The starting design is a 125-residue nanobody directed at the RNA-binding protein Hfq from Nitrosomonadaceae.

Target sequence: MDNKKRCLQDLFLTALQEEGIPTLIYLINGIKLQGKIDSFDQETVLLKNSVTQMVYKHSISTVVPTRDFTVPL

Starting nanobody: QVQLVESGGGSVQAGGSLRLSCAASGRTSEIRRMAWFRQAPGKERENVAVIFIAYDRIYYAESVKGRFTISRDNAKNTVYLQMNSLKPEDTAVYYCAARVRYYDSYGEERPEVYWGQGTQVTVSS

Here is the predicted structure of the unmutated complex.
């Protein structure tokens, strides 16, 4: 596995998951999703609001937290 | 509220190993992340490793990946940094840090970061 491509991504997503920050996910086709990061693996993100959506990482353009948070701390 | 005490620092020859410990006390149930940072003379403090406790997920700085290992004792509020294949450029004061999450009576998050006093690591050639 190429850790360089995933280190920052994993850190960012893990912090969002841990803090339960409401988050916007913009897809490459322009669709905006919102929810909290419930979990993720190497290929997908589970985004939870009233339902849980599986979002393929390759379809994501941008992940935008709705408030400030810090990484690594 | 949370106190962090580092131990295990010292002097070692290049290629050697050291194991740092960081014992947490106080309101430790609210600790969400623990991390090691280091600061060499004349340089900015840099993150070395982070462990996200609930998920047991770990991030390493590229300069130490493959040589350093962060771990946690499940029975204790202690994290470790195993440092192998040490180099002179690893010489620094190493700090333990913890991010603690409190919630107020309205459920609003109140994050705080606590730091240890630091422990010196010196690697001689």

Numbering runs sequentially along each chain, without an antibody scheme. Every structure and outcome here is predicted, not measured.

The nanobody spans a helix and the C-terminal tail of Hfq. Its CDR2 residues Phe52, Tyr55, Arg57 and Tyr59 lie along the helix, while its Arg33 and Arg99 link the helix's acidic end to the tail. Hfq Pro72 and Leu73 rest against a surface that includes nanobody framework residues Phe37, Asn47 and Trp115.

The first variant carries p.Ala97Val at the base of CDR3, where alanine only grazes Hfq Leu73. Following this substitution, predicted binding is reduced. Valine packs against Leu73, but nanobody Trp115 loses its contact there and Arg33 loses part of its hold, suggesting that the added bulk displaces the tail.

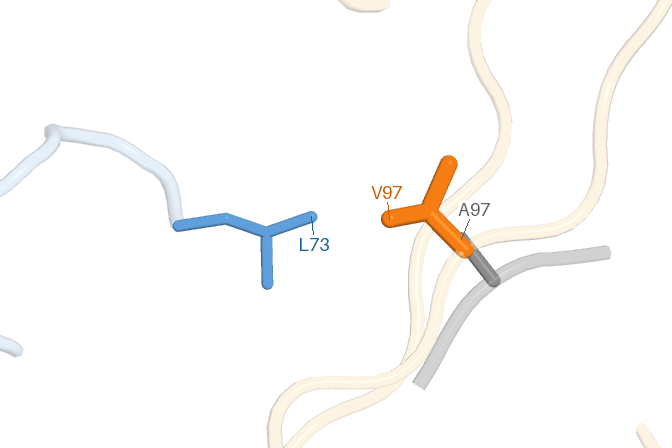
The p.Ala97Val site beside Hfq Leu73, with the old side chain gray, the new one orange and the target blue. Only one of the repeated predictions is pictured each time, with dashes for its possible hydrogen bonds; the text counts only contacts that most of the models share.

The next variant combines p.Phe52Tyr and p.Tyr59Asn in CDR2. Phe52 covers Hfq Leu11, Thr14, Ala15 and Glu18, and Tyr59 lies against Hfq Cys7 and Leu11. The pair greatly reduces predicted affinity, and no reliable complex emerges. Burying a hydroxyl at 52 or removing the ring at 59 could each disrupt packing on the helix.

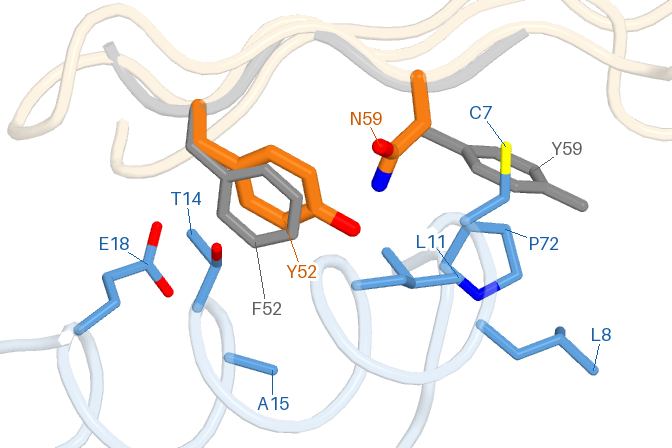
The p.Phe52Tyr and p.Tyr59Asn variant laid onto the earlier pose, near Hfq Cys7, Leu11, Thr14, Ala15 and Glu18.

In CDR1, p.Arg32Asn replaces an arginine that leans on Hfq Glu18. Modeling suggests much looser binding than in the starting design. The nanobody cannot be placed with confidence, perhaps because the short, neutral amide lacks both the reach and the charge suited to this acidic patch.

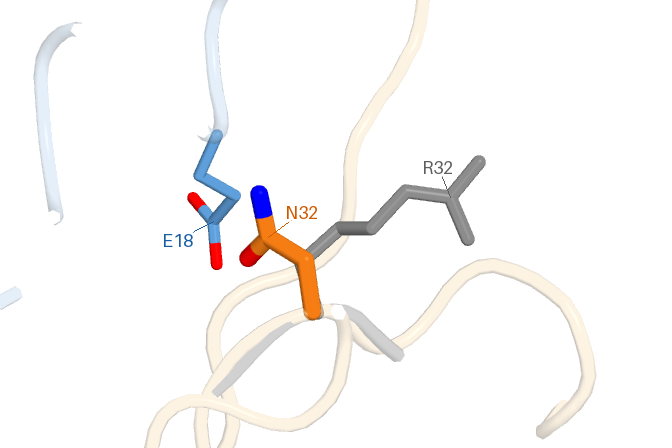
The p.Arg32Asn variant laid onto the earlier pose, beside Hfq Glu18.

Nanobody Tyr55 packs against Hfq Gln17 and Glu18 and hydrogen-bonds to the Gln17 backbone. Following p.Tyr55Leu, predicted binding is enhanced, and this variant becomes the best design so far. Leucine keeps the packing without that bond, and nanobody Arg101 also loses its bond to the Glu18 backbone. Nonpolar fit appears to matter more here than the hydroxyl.

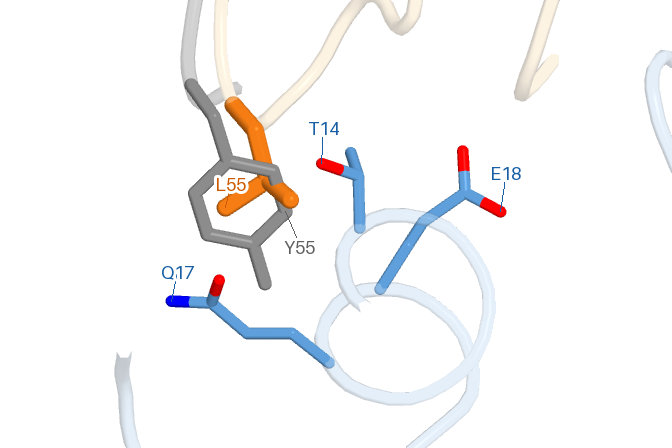
The p.Tyr55Leu site with Hfq Thr14, Gln17 and Glu18.

With Leu55 in place, p.Pro111Ala alters a CDR3 proline that has no steady contact with the target. The substitution enhances predicted affinity and is kept. Alanine merely brushes Hfq Asp68, but nanobody Arg32 now reaches Hfq Glu19, Phe37 meets Hfq Pro72, and the Ile53 backbone bonds to Hfq Glu18, which Arg33 releases. Removing proline's backbone constraint may let the interface settle differently.

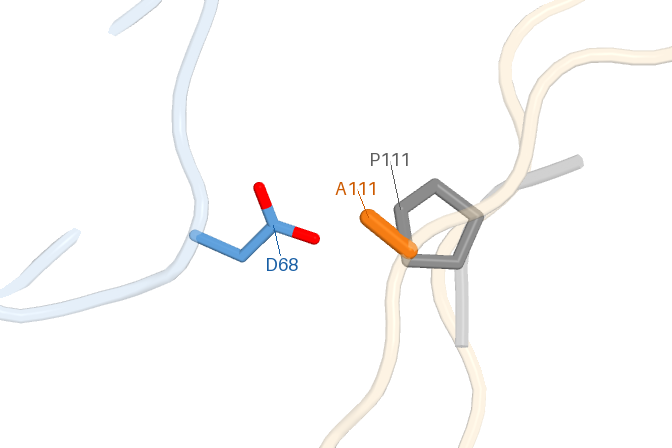
The p.Pro111Ala site beside Hfq Asp68.

Next, p.Phe52Leu is paired with p.Arg99His. Phe52 sits on the helix, while Arg99 in CDR3 forms salt bridges with Hfq Glu19 and Asp68 and hydrogen bonds along the tail. Modeling suggests far looser binding than in the best design so far, with no dependable pose. Both replacements are smaller and histidine is mostly uncharged, so either could be responsible.

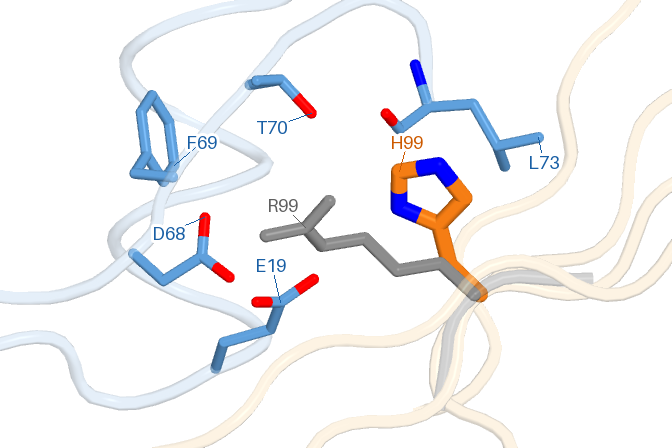
The p.Arg99His site laid onto the earlier pose, near Hfq Glu19, Asp68, Thr70 and Leu73.

Arg33 in CDR1 forms a salt bridge with Hfq Glu19, bonds to the target backbone at Thr70 and Pro72, and touches Hfq Leu73. Following p.Arg33Gln, predicted binding is sharply reduced, and the pose becomes uncertain. Glutamine presumably gives up arginine's interactions without supplying a broad packing surface in exchange.

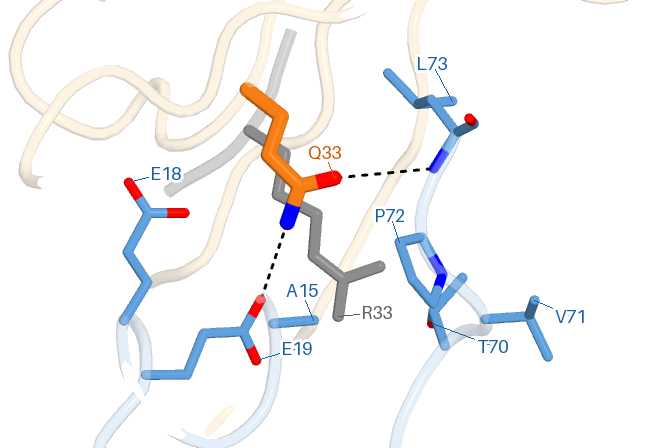
The p.Arg33Gln site among Hfq Glu18, Glu19, Thr70, Pro72 and Leu73.

The neighboring substitution p.Arg32Ile removes an arginine that now holds Hfq Glu18 by a salt bridge and a bond to its backbone, and rests on Hfq Glu19. It reduces predicted affinity. Isoleucine touches both glutamates without bonding to them, and the nanobody backbone at Ile53 and Ala54 lets go of Glu18. As with asparagine, the result suggests a preference for a long, positive side chain.

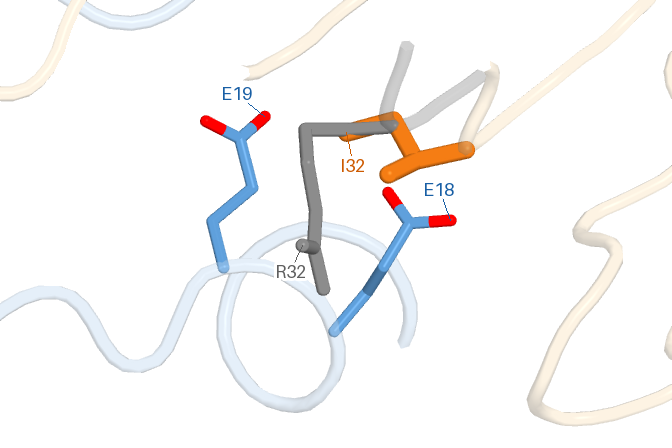
The p.Arg32Ile site with Hfq Glu18 and Glu19.

Another variant joins p.Arg33Trp with p.Ala54Arg. Arg33 links Hfq Glu19 to the tail, whereas Ala54 in CDR2 bonds to Hfq Glu18 only through its backbone. The modeled complex suggests tighter binding, and both substitutions are carried forward. Trp33 packs against Hfq Pro72, as Phe52 now does, and Arg54 adds bonds to the target backbone at Gln17 and Glu18. Aromatic rings pair well with proline, and arginine suits the carbonyls at a helix end, but this variant cannot apportion the gain.

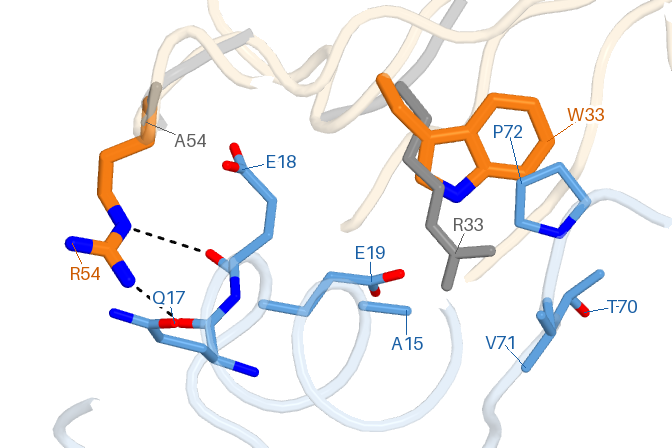
The p.Arg33Trp and p.Ala54Arg sites with Hfq Gln17, Glu18, Glu19, Thr70 and Pro72.

The substitution p.Arg54Gly then strips away the side chain that bonds to Hfq Gln17 and Glu18. Following this change, predicted binding is essentially unaltered, and the best design so far retains Arg54. Glycine preserves the backbone bond to Glu18. The arginine side chain thus seems dispensable, which points to Trp33 as the likelier source of the preceding gain.

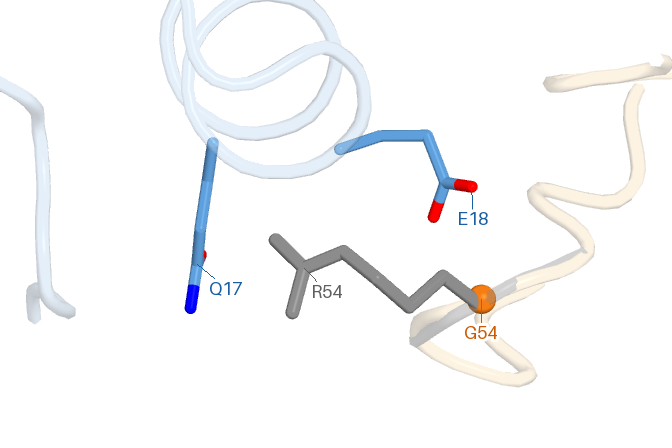
The p.Arg54Gly site with Hfq Gln17 and Glu18.

Nanobody Leu55 lies against Hfq Gln17 and Glu18, its backbone bonded to the latter. The p.Leu55Ser substitution greatly reduces predicted affinity. Serine adds a hydrogen bond to Glu18 but loses the packing, and nanobody Arg54 and Arg57 lose bonds to the helix. Leucine's nonpolar bulk probably supports this edge of the interface in a way a small polar group cannot.

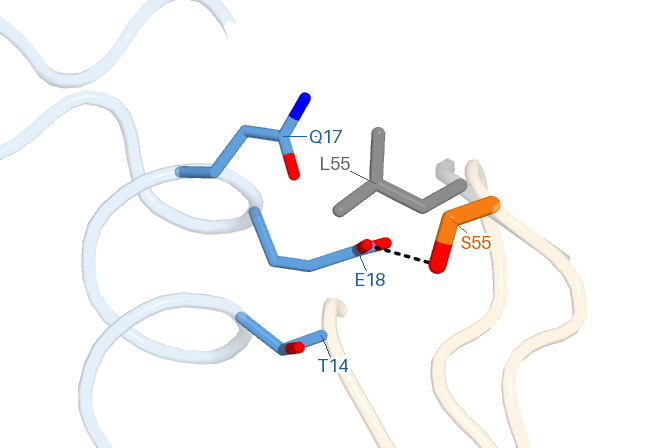
The p.Leu55Ser site with Hfq Thr14, Gln17 and Glu18.

The pair p.Arg54Tyr and p.Arg99Lys changes the arginine at the helix end and the one engaging Hfq Glu19, Asp68 and Thr70. The modeled complex suggests much looser binding. Tyr54 keeps only its backbone bond to Hfq Glu18, while Lys99 holds Glu19 but releases the tail. Lysine may be unable to replace arginine's branched bonding pattern, although a penalty from tyrosine cannot be excluded.

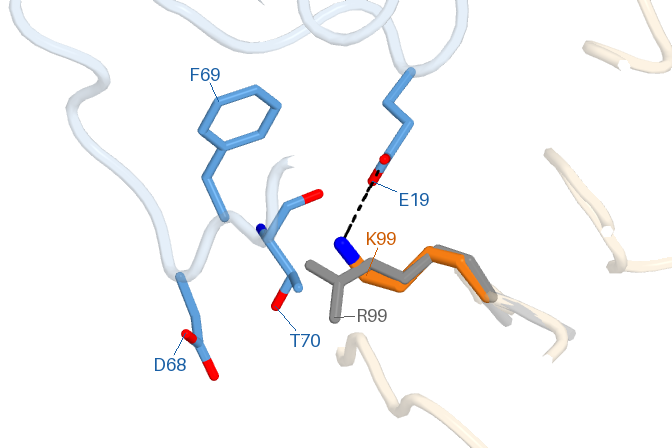
The p.Arg99Lys site with Hfq Glu19, Asp68, Phe69 and Thr70.

Arg57 in CDR2 rests on Hfq Thr14 and hydrogen-bonds to it and to Hfq Gln17. Following p.Arg57Lys, predicted binding is about the same, and the substitution is not adopted. Lysine keeps the packing without the bonds, and nanobody Arg99 loses its salt bridge to Hfq Asp68. A long, positive side chain appears sufficient at 57.

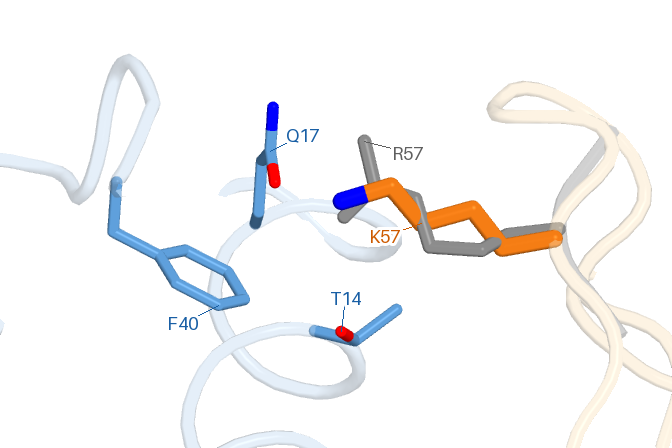
The p.Arg57Lys site with Hfq Thr14, Gln17 and Phe40.

A further variant combines p.Phe52Trp and p.Leu55Val. Phe52 touches both the helix and Hfq Pro72, and Leu55 covers Hfq Gln17 and Glu18. Together the substitutions greatly reduce predicted affinity. Trp52 loses Hfq Leu11, while Val55 keeps leucine's partners. The modest contact changes do not readily explain so large a loss, and either residue may fit poorly.

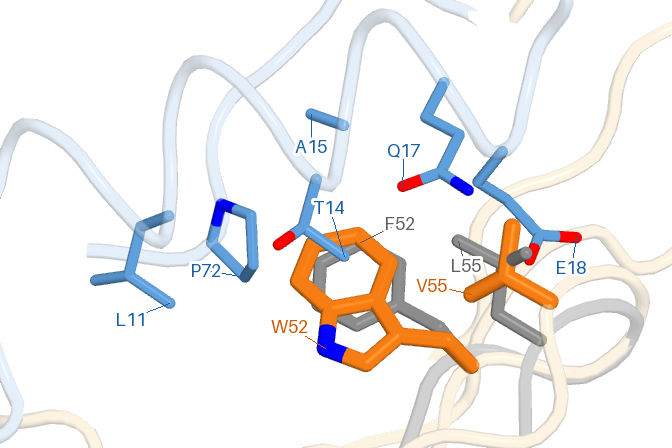
The p.Phe52Trp and p.Leu55Val sites with Hfq Leu11, Thr14, Ala15, Gln17, Glu18 and Pro72.

In CDR1, p.Trp33Tyr exchanges the ring lying against Hfq Pro72. The modeled complex suggests that this loosens binding. Tyrosine still meets Pro72 and adds a bond to the Hfq Thr70 backbone, but nanobody Phe52 no longer touches the proline. The larger indole may hold this nonpolar cluster together better.

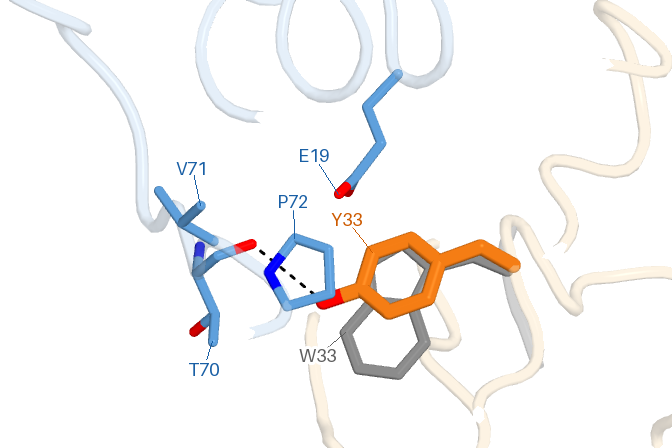
The p.Trp33Tyr site with Hfq Glu19, Thr70, Val71 and Pro72.

Arg101 in CDR3 forms a salt bridge with Hfq Glu19, touches Hfq Ile21 and bonds to the target backbone at Asp68. Following p.Arg101Ile, predicted binding is reduced. Isoleucine only packs against Glu19, and nanobody Arg99 and Ala111 lose contacts with Asp68. A nonpolar side chain probably leaves this acidic region less well complemented.

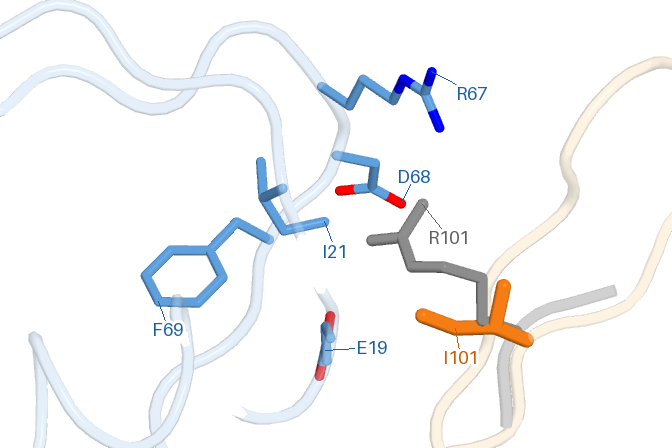
The p.Arg101Ile site with Hfq Glu19, Ile21, Arg67 and Asp68.

The substitutions p.Tyr59His and p.Glu109Lys come together. Tyr59 now covers Hfq Asp10, Leu11 and Thr14 and bonds to the threonine, while Glu109 in CDR3 forms a salt bridge with Hfq Arg67. The pair reduces predicted affinity. His59 keeps Leu11 and bonds to the Hfq Cys7 backbone, and Lys109 has no stable partner. Lost helix coverage, the broken salt bridge or both could be the cause.

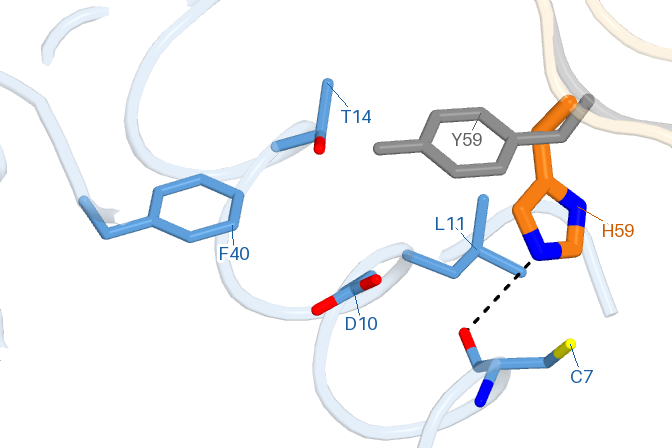
The p.Tyr59His site with Hfq Cys7, Asp10, Leu11 and Thr14.

On its own, p.Tyr59Arg replaces the same ring over Hfq Asp10, Leu11 and Thr14. Modeling suggests far looser binding and yields no trustworthy arrangement of the complex. Despite the nearby aspartate, this site seems to favor an aromatic surface over a flexible, charged chain.

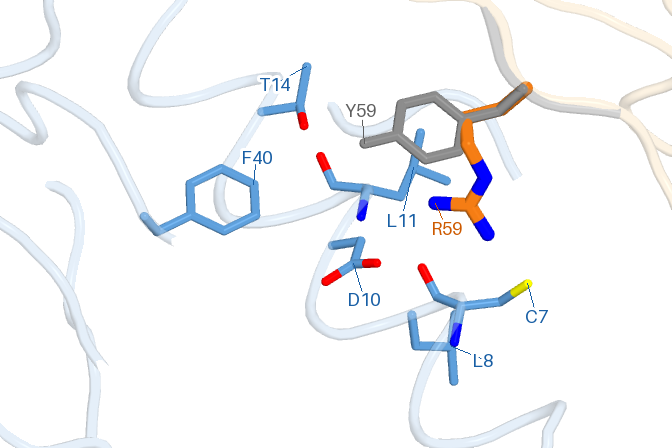
The p.Tyr59Arg variant laid onto the earlier pose, near Hfq Cys7, Asp10, Leu11 and Thr14.

Nanobody Arg99 bridges Hfq Glu19 and Asp68 and bonds to Hfq Thr70. Following p.Arg99Gln, predicted binding is reduced. Glutamine hydrogen-bonds to Glu19 and Thr70 but forms no salt bridge and leaves Asp68. Neutral bonds apparently replace only part of what arginine provides.

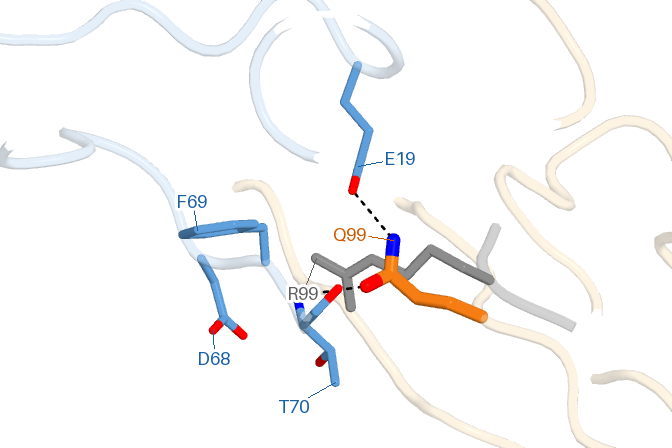
The p.Arg99Gln site with Hfq Glu19, Asp68, Phe69 and Thr70.

The best design overall carries p.Arg33Trp, p.Ala54Arg, p.Tyr55Leu and p.Pro111Ala. It is predicted to bind far better than the starting nanobody, and its interface is modeled with confidence.

Final nanobody: QVQLVESGGGSVQAGGSLRLSCAASGRTSEIRWMAWFRQAPGKERENVAVIFIRLDRIYYAESVKGRFTISRDNAKNTVYLQMNSLKPEDTAVYYCAARVRYYDSYGEERAEVYWGQGTQVTVSS

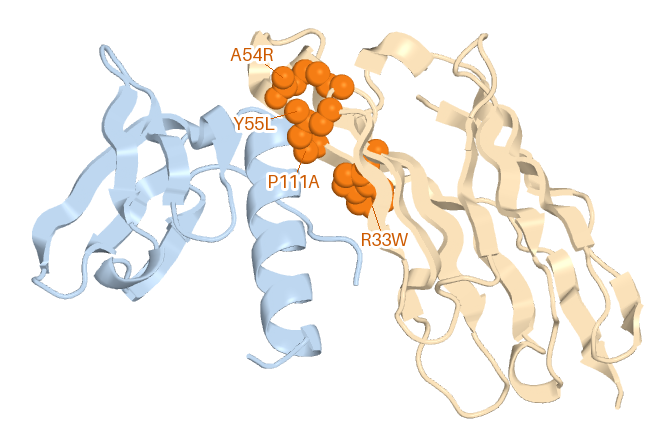
The whole final complex, with Hfq pale blue, the nanobody pale orange and the side chains that differ from the start as orange spheres.

The predictions favor a binder that grips the Hfq helix and tail together. Along the helix, they favor well-fitted aromatic and aliphatic side chains at nanobody Phe52, Leu55 and Tyr59, although Phe52 is changed only alongside other residues. Against Hfq Pro72, they favor a broad ring at nanobody position 33, tryptophan over tyrosine. Facing the acidic patch of Hfq Glu18, Glu19 and Asp68, they favor arginines at nanobody positions 32, 99 and 101. Elsewhere in the nanobody, alanine is preferred to proline at 111, while 54 tolerates glycine and 57 tolerates lysine.

The predictions disfavor extra bulk at nanobody position 97, a small polar residue at 55, arginine at 59, glutamine at 33 and neutral replacements for the arginines at 32, 99 and 101. They also give little reward to an added hydrogen bond when it comes at the expense of packing.